Target, ribosome-binding factor A from Acidobacteriaceae: MPEHRAREHHRNRVQDTLREEISVIIDGELSDPRIGSATCTEVTLEPGGKSGHAYIQVVGDEAEEQSTLEGLVAARGYIRSQLLMRLGVRHLPEISFHIDSSEKINARMDTLLTRMKKRSARRANSQSGAART

Starting binder, an antibody Fv: VH: DVQLQESGPSLVKPSQTLSLTCSVTGDSVTSSYWSWIRKFPGNRLEYMGFVKSNGKTGYNPSLKSRISITRDTSKNQYYLDLNSVTTEDTATYYCANAYYDYWGQGTLVTVSA VL: DIVLTQSPATLSVTPGNSVSLSCRASQSVGGSLHWYQQKSHESPRLLIKYASTRASGIPSRFSGSGSGTDFTLSINSVETEDFGMYFCQQFFIFPVTFGGGTKLEIK

The two are predicted to dock like this:
């Protein structure tokens, strides 16, 4: 039981370190204008250590997201080199980049819920107003 | 079309701060990123730094803590401050957009006692 | 920093002849390289973007080639308006850097 928790904590620490380092690289150390204002929000490493996934949140619309992804793919060899050096490791899983749209989805959901609340309040006021006459 | 225009003093004394303004039309300073570049006598170009859409900045290490790039979104302008200038900072200063297809006309700044 | 070395420093040419300008990077920049023309008292003008794509409004006599560390700007049948300075720029790794330039002048 302690060994399982220690392994889980170690993997979580590595994933968090990768997330932080990828964010530092992509938000200030690359100069390709395709790469917009972007943050790595999550890194997940697959069991077996063969591959990992970096999720990238981008300021802007779908076009800015796609443009950023293209720039990151073009720089993936450099990013890998930098990660190996900064982590001080000899081996790193192959990291794939993916767009994280969760904040935009959450904002859309919040807008929908606000609209639903306004609709409900308007309906209640209409029924109330008719009774007051 | 995007247009950029540098403005500021043409003469600055050593040890003072050089302050320049880039006025942008046809695009927002909150999109993409925006750059300052300078050209020294003898035709050497040096990239100075940028400000991104999220407000983050990046500066050429050669300028260390002397450089600051800021923006005013209400005026659609971004700014260069270069502290503690010497005669070696005499150059033509340009602002440019993210894709480097739009540059200002450049402003010559002379640092002289 | 990535150093870009341009050669030759000066290139004298008779109008109508073709020339090639070289830019060599100290480490790979992939295709993240632009070429500029700058005439006296003017701002840099983007000629070739991403090593090989002509920028808008650039005559077809300009072409770019190369990737990684070795890049070439070719001007087929040089015209009198082509004389001036030519710079390469890498924008792969921060800070962005420029080559020292090639002066194209009339022979």
């Amino acid at each position: 039981m302690p060994e399982h928790r220690a392994r889980e904590h170690h993997r979580n620490r590595v994933q968090d370190t990768l997330r932080e380092e990828i964010s530092v690289i992509i938000d200030g150390e690359l100069s390709d204008p395709r790469i917009g204002s972007a943050t790595c929000t999550e890194v997940t490493l697959e069991p077996g250590g063969k591959s990992g996934h970096a999720y990238i949140q981008v300021v802007g619309d779908e076009a800015e997201e796609q443009s950023t992804l293209e720039g990151l793919v073009a720089a993936r060899g450099y990013i890998r080199s930098q990660l190996l050096m900064r982590l001080g490791v000899r081996h790193l899983p192959e990291i794939s980049f993916h767009i994280d749209s969760s904040e935009k989805i959450n904002a859309r959901m919040d807008t929908l819920l606000t609209r639903m609340k306004k609709r409900s309040a308007r309906r209640a006021n209409s029924q109330s107003g008719a009774a007051r006459t | 079309d995007v247009q950029l225009q540098e403005s500021g003093p043409s003469l600055v004394k050593p040890s003072q701060t050089l302050s320049l303004t880039c006025s942008v039309t046809g695009d927002s300073v909150t999109s993409s990123y925006w750059s300052w570049i300078r050209k020294f006598p003898g035709n050497r170009l040096e990239y100075m730094g940028f400000v991104k859409s999220n407000g983050k900045t990046g500066y050429n290490p050669s300028l260390k803590s002397r450089i600051s790039i800021t923006r005013d979104t209400s005026k659609n302008q971004y700014y260069l401050d270069l502290n503690s200038v010497t005669t070696e900072d005499t150059a033509t200063y340009y602002c440019a957009n993210a894709y480097y297809d739009y540059w200002g006309q450049g402003t010559l700044v002379t640092v002289s006692a | 920093d990535i150093v870009l070395t341009q050669s030759p420093a000066t290139l004298s040419v008779t109008p109508g002849n073709s020339v090639s300008l070289s830019c060599r990077a100290s480490q790979s920049v992939g295709g993240s390289l632009h070429w500029y023309q700058q005439k006296s008292h003017e701002s840099p003008r983007l000629l070739i973007k991403y090593a090989s794509t002509r920028a808008s409004g650039i005559p077809s006599r300009f072409s770019g080639s190369g990737s990684g560390t070795d890049f070439t700007l070719s001007i087929n049948s040089v015209e009198t308006e082509d004389f001036g300075m030519y710079f390469c720029q890498q924008f792969f790794i921060f800070p962005v850097t420029f080559g020292g330039g090639t002066k194209l002048e009339i022979k």

The site centers on a target loop, L30 to S37, flanked by helical residues D27 to E29 and A74, A75 and Y78. Initially, light CDR-L3 runs along the backbone from E29 to D32, heavy Y33 and heavy Y99 rest against P33, and heavy CDR-H2 reaches D27 and S37.

Binder residues are always marked heavy or light, and unmarked residues belong to the target. Numbering is sequential along each chain. All structures are computed, and every binding outcome is a prediction drawn from them rather than a measurement.

## Variant 1

Can heavy K56N out-bind the starting design in the prediction?

Result: No, it ties. Heavy K56, in CDR-H2, lies against D27 and forms a salt bridge with it. Asparagine replaces this with a hydrogen bond to the same carboxylate, which suggests that a neutral donor serves about as well as a positive charge. The lysine stays.

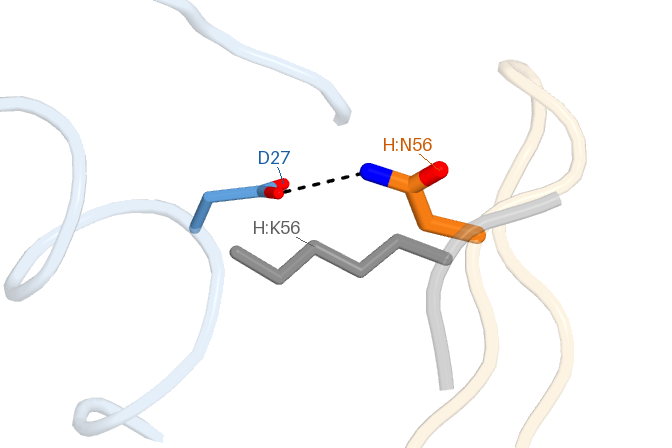
Heavy K56N beside D27, with the old side chain gray, the new one orange and target residues blue. Dashes in these pictures mark polar contacts in a single prediction; the text goes by what most predictions agree on, which may be fewer bonds.

## Variant 2

Weaker or stronger in the model: the binder with light S32G?

Result: Weaker. Light S32, in CDR-L1, only grazes D32, yet with glycine the complex has no reliable pose. So faint a contact hardly explains the loss, though removing the side chain may loosen the binder's loop. The starting design remains the best so far.

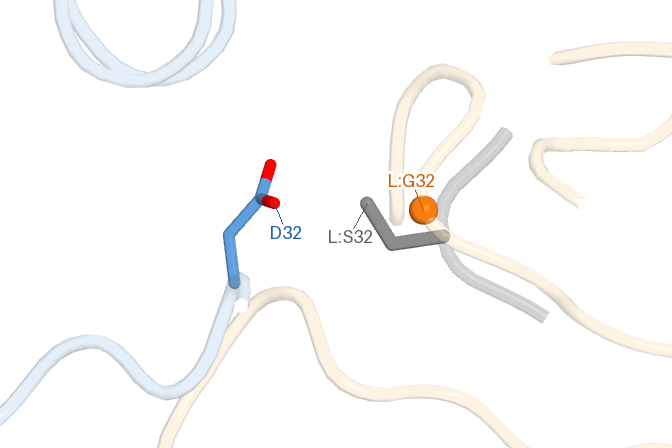
Light S32G with target D32.

## Variant 3

What is the predicted binding verdict on light F92G with light F94N?

Result: Unfavorable, with weaker binding. These CDR-L3 phenylalanines make backbone-to-backbone hydrogen bonds, light F92 with S31 and light F94 with E29. Light F92 also packs against A75 and Y78, and light F94 against E29.

The variant cannot be placed confidently. Glycine and asparagine could offer the same backbone bonds, so lost nonpolar surface or added flexibility is a plausible cause, though the mutations cannot be judged separately. Neither is kept.

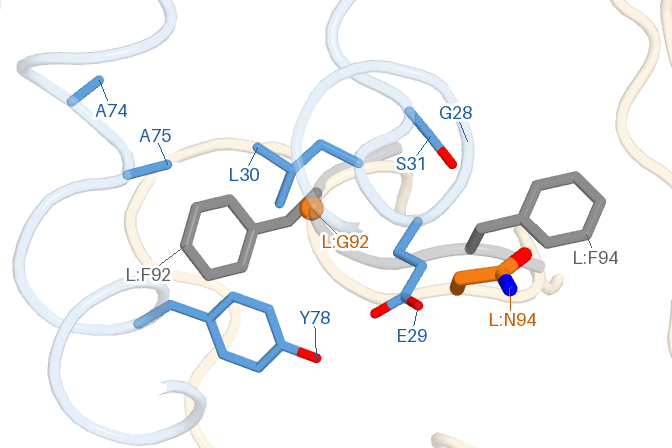
Light F92G and light F94N laid onto the earlier design's pose, near E29, S31, A75 and Y78.

## Variant 4

True or false: light F91V with light F92L weakens predicted binding.

Result: False, it is predicted to strengthen. Light V91 gives up the ring's packing on S31, D32 and P33 but keeps the backbone bond with D32. Light L92 preserves the backbone bond with S31 and the packing on A75 and Y78.

The backbones of both, and of light I93, gain hydrogen bonds to S31, while light F94 loses its own. Light Y50 now packs against D32, and heavy N54 trades its backbone bond to S37 for one from its side chain. Smaller hydrophobic residues may let CDR-L3 settle more snugly around S31. The pair is carried forward.

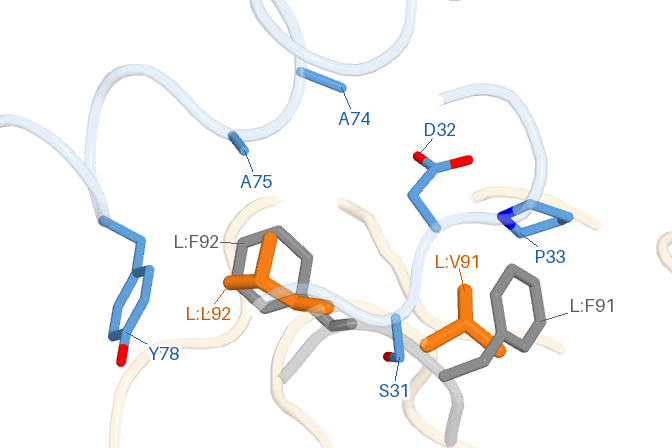
Light F91V and light F92L near S31, D32, P33, A75 and Y78.

## Variant 5

Good or bad for modeled binding: light V91A with light I93L?

Result: Bad, by a wide margin. Light A91 retains valine's hydrogen bonds, and light L93 still lies against Y78. However, the bond from light 93 to S31 disappears, as does the one from heavy Y33 to the S31 backbone.

Valine and isoleucine both branch at the beta carbon, which favors an extended backbone, so replacing them may relax a useful loop shape. Either mutation could be responsible, and both are dropped.

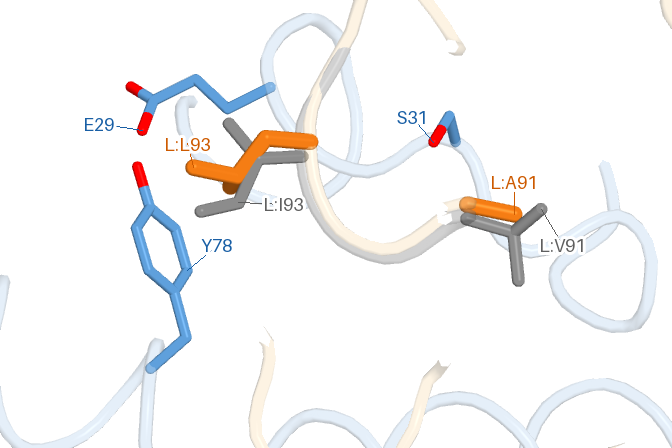
Light V91A and light I93L with target E29, S31 and Y78.

## Variant 6

Is heavy Y99F with light S32L predicted to out-bind the best design so far?

Result: Yes, it is. In CDR-H3, heavy F99 packs on P33 and R34 just as tyrosine does, suggesting that the hydroxyl is dispensable. Light L32 extends beyond serine's glancing contact to press against D32 and A74. That added packing is a plausible source of the gain, although neither mutation is tested alone. Both are kept.

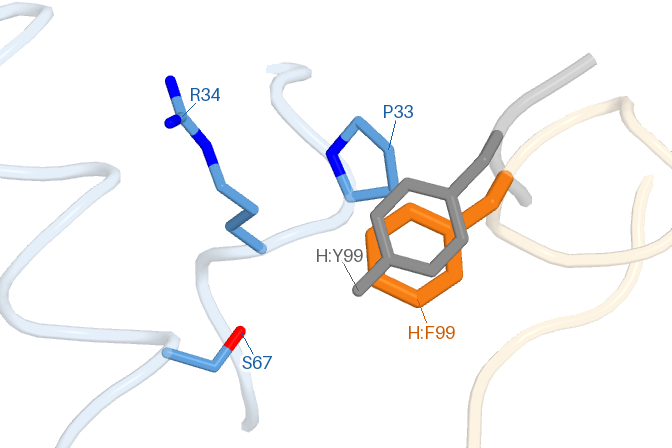
Heavy Y99F near P33, R34 and S67.

## Variant 7

Weaker or stronger in the model: the binder with light Y50K, light I93L and light F94D?

Result: Much weaker. Before the change, light Y50 in CDR-L2 hydrogen-bonds to D32 and packs on D32 and R34, light I93 holds S31 and Y78, and light F94 lies along E29. Afterward, no dependable pose emerges.

Lysine would bring positive charge near R34, and aspartate negative charge near E29. Repulsion, lost ring packing or the altered branching at light 93 could each contribute. The variant is set aside.

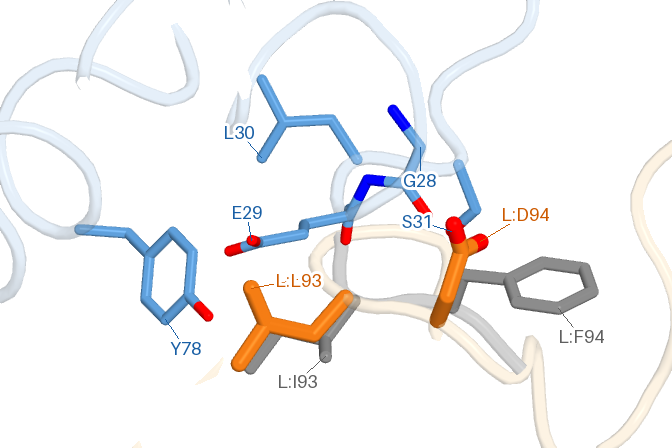
Light I93L and light F94D laid onto the earlier design's pose, near E29, S31 and Y78.

## Variant 8

What is the predicted binding verdict on heavy S53R, light Y50H and light I93L?

Result: Unfavorable, with far weaker binding. Heavy R53, in CDR-H2, exchanges serine's hydrogen bond to S37 for packing and a salt bridge with E64. Light H50 loses tyrosine's hold on D32 and only brushes R34, while light L93 keeps isoleucine's contacts this time.

Heavy A98 gains packing on P33, but heavy N54 stops packing on S37, and light L32 on D32. The new salt bridge apparently cannot offset a looser grip on the central loop. None of these mutations is kept.

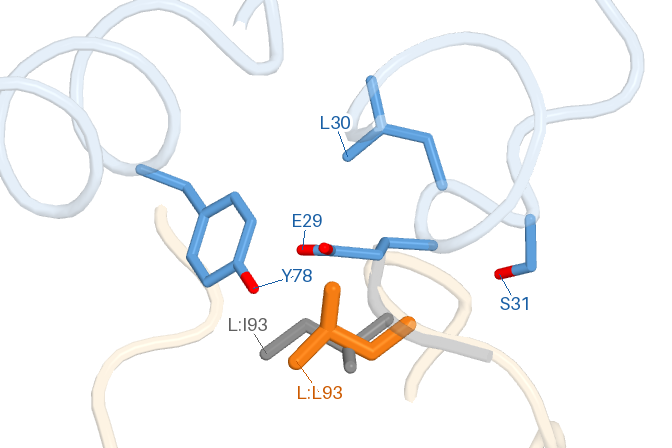
Light I93L with target E29, L30, S31 and Y78.

## Variant 9

True or false: heavy S53V, light L32I and light Y50L together weaken predicted binding.

Result: True, and greatly. Valine and leucine remove the hydroxyls that bond heavy S53 to S37 and light Y50 to D32. Isoleucine reshapes the side chain packed against D32 and A74.

The model finds no convincing pose, so the cause is uncertain. Still, every variant that replaces light Y50 fares badly, consistent with a need for its ring and hydroxyl. The best design so far stands.

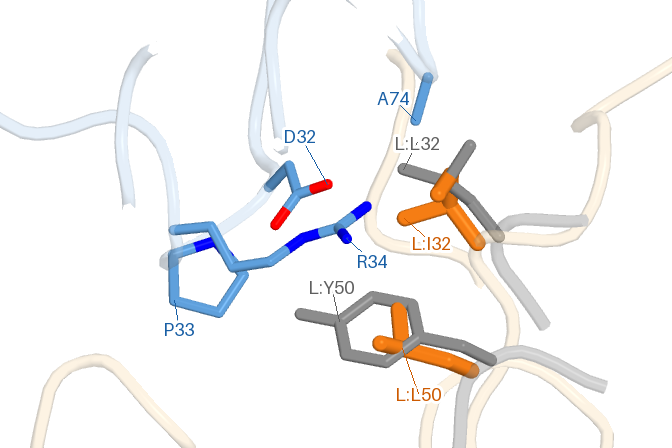
Light L32I and light Y50L near D32, P33, R34 and A74.

## Variant 10

Good or bad for modeled binding: light L92T?

Result: Very bad. Light L92 bonds to the S31 backbone and reaches A75 and Y78, whereas threonine leaves the pose unresolved. This lone mutation points to the side chain: threonine is shorter and more polar, and probably cannot cover the helix patch as leucine or phenylalanine does. Leucine stays.

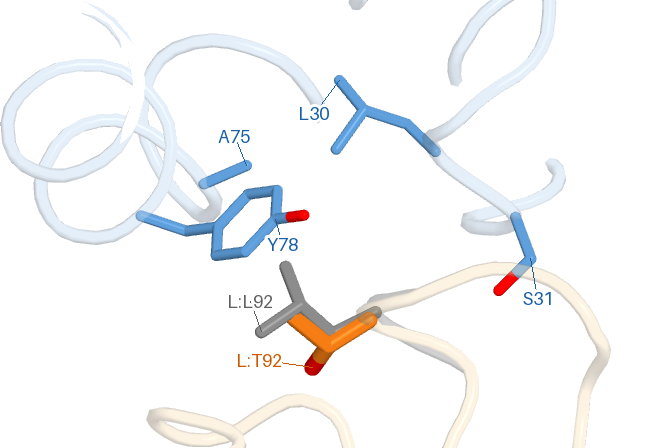
Light L92T laid onto the earlier design's pose, near L30, S31, A75 and Y78.

## Variant 11

Can heavy K52A with light F94P out-bind the best design so far in the prediction?

Result: No, it falls far short. Heavy K52, in CDR-H2, only skims I26, D27, G36 and S37, while light F94 packs on E29 and bonds to its backbone. The variant has no trustworthy pose.

Proline lacks a backbone NH and restricts loop shape, so it may disrupt the pairing with E29. Losing the lysine's charge near D27 could also matter. Both mutations are discarded.

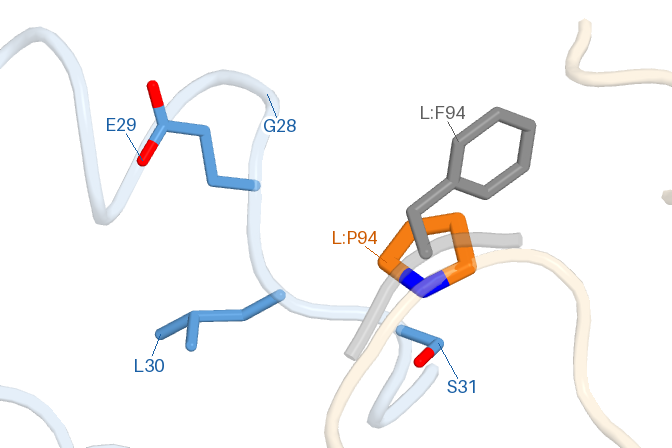
Light F94P with target G28, E29, L30 and S31.

## Variant 12

Weaker or stronger in the model: the binder with light G30L?

Result: Stronger. Light G30, in CDR-L1, has no lasting contact with the target, but leucine reaches A75 and packs against it. Alanine's small methyl group leaves room for a larger nonpolar partner, so the gain likely comes from covering more of this helix. The mutation is carried forward.

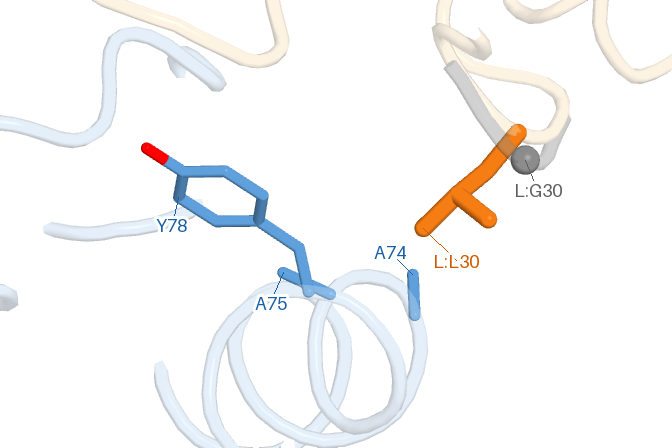
Light G30L near A74, A75 and Y78.

## Variant 13

What is the predicted binding verdict on light L92D with light I93Y?

Result: Unfavorable, with much weaker binding. The original residues both bond to S31 and pack on Y78, but the variant docks differently. Light D92 forms a salt bridge with R76 and a backbone bond to R34, while light Y93 merely grazes R34, A74 and R76.

A charge and a bulky ring probably fit the original patch poorly, and the new contacts do not appear to compensate. Neither mutation is kept.

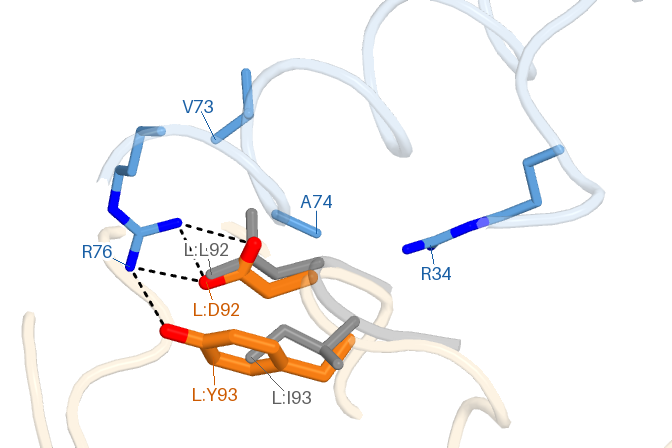
Light L92D and light I93Y, with the old binder laid onto the new pose, near R34, V73, A74 and R76.

## Variant 14

True or false: heavy S31T, heavy S53I and light F94V together weaken predicted binding.

Result: False, the prediction improves. Heavy T31, in CDR-H1, brushes E64, where serine has no steady contact. Heavy I53 gives up the hydrogen bond to S37 and lightly touches S37, V59 and E64. Light V94 keeps phenylalanine's backbone bond with E29 and its packing on E29 and S31.

Light L32 no longer packs on D32, nor light L92 on A75, so the contacts do not readily explain the gain. The beta-branched replacements may steady their loops. All are carried forward.

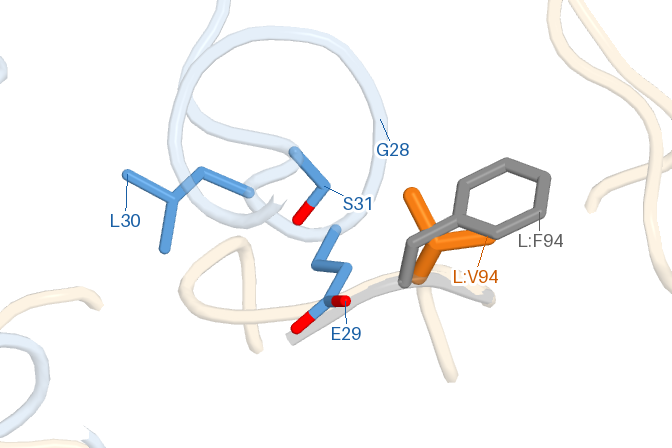
Light F94V with target G28, E29, L30 and S31.

## The final design

Variant 14 is the overall best, with a confidently modeled interface and predicted binding far stronger than at the start. It carries heavy S31T, heavy S53I and heavy Y99F, together with light G30L, light S32L, light F91V, light F92L and light F94V.

Final sequence: VH: DVQLQESGPSLVKPSQTLSLTCSVTGDSVTTSYWSWIRKFPGNRLEYMGFVKINGKTGYNPSLKSRISITRDTSKNQYYLDLNSVTTEDTATYYCANAFYDYWGQGTLVTVSA VL: DIVLTQSPATLSVTPGNSVSLSCRASQSVLGLLHWYQQKSHESPRLLIKYASTRASGIPSRFSGSGSGTDFTLSINSVETEDFGMYFCQQVLIVPVTFGGGTKLEIK

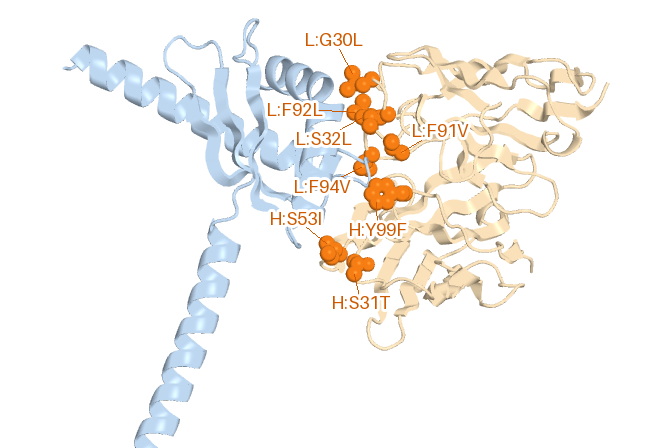
The final complex, with the target pale blue, the binder pale orange and side chains that differ from the start as orange spheres.

## What this target wants

The predictions favor a CDR-L3 whose backbone hydrogen-bonds to E29, S31 and D32, supported by medium-sized hydrophobic side chains: light V91, light L92, light I93 and light V94. On the neighboring helix, they favor nonpolar cover, with light L30 on A75 and light L92 and light I93 on Y78. Leucine at light 32 accompanies a gain, though its packing does not fully persist.

Along the central loop, the favored designs keep aromatic rings at heavy 33 and heavy 99 against P33, and light Y50 packing on and bonding to D32 and R34. At the edges, heavy N54 bonds to S37, and either lysine or asparagine at heavy 56 serves D27.

The predictions most directly disfavor glycine at light 32 and threonine at light 92. On evidence from combined mutations only, they also caution against replacing light Y50 or light I93, and against glycine, proline, polar or charged residues in the light 92 to 94 stretch. A new salt bridge is not enough when the hold on the central loop slips.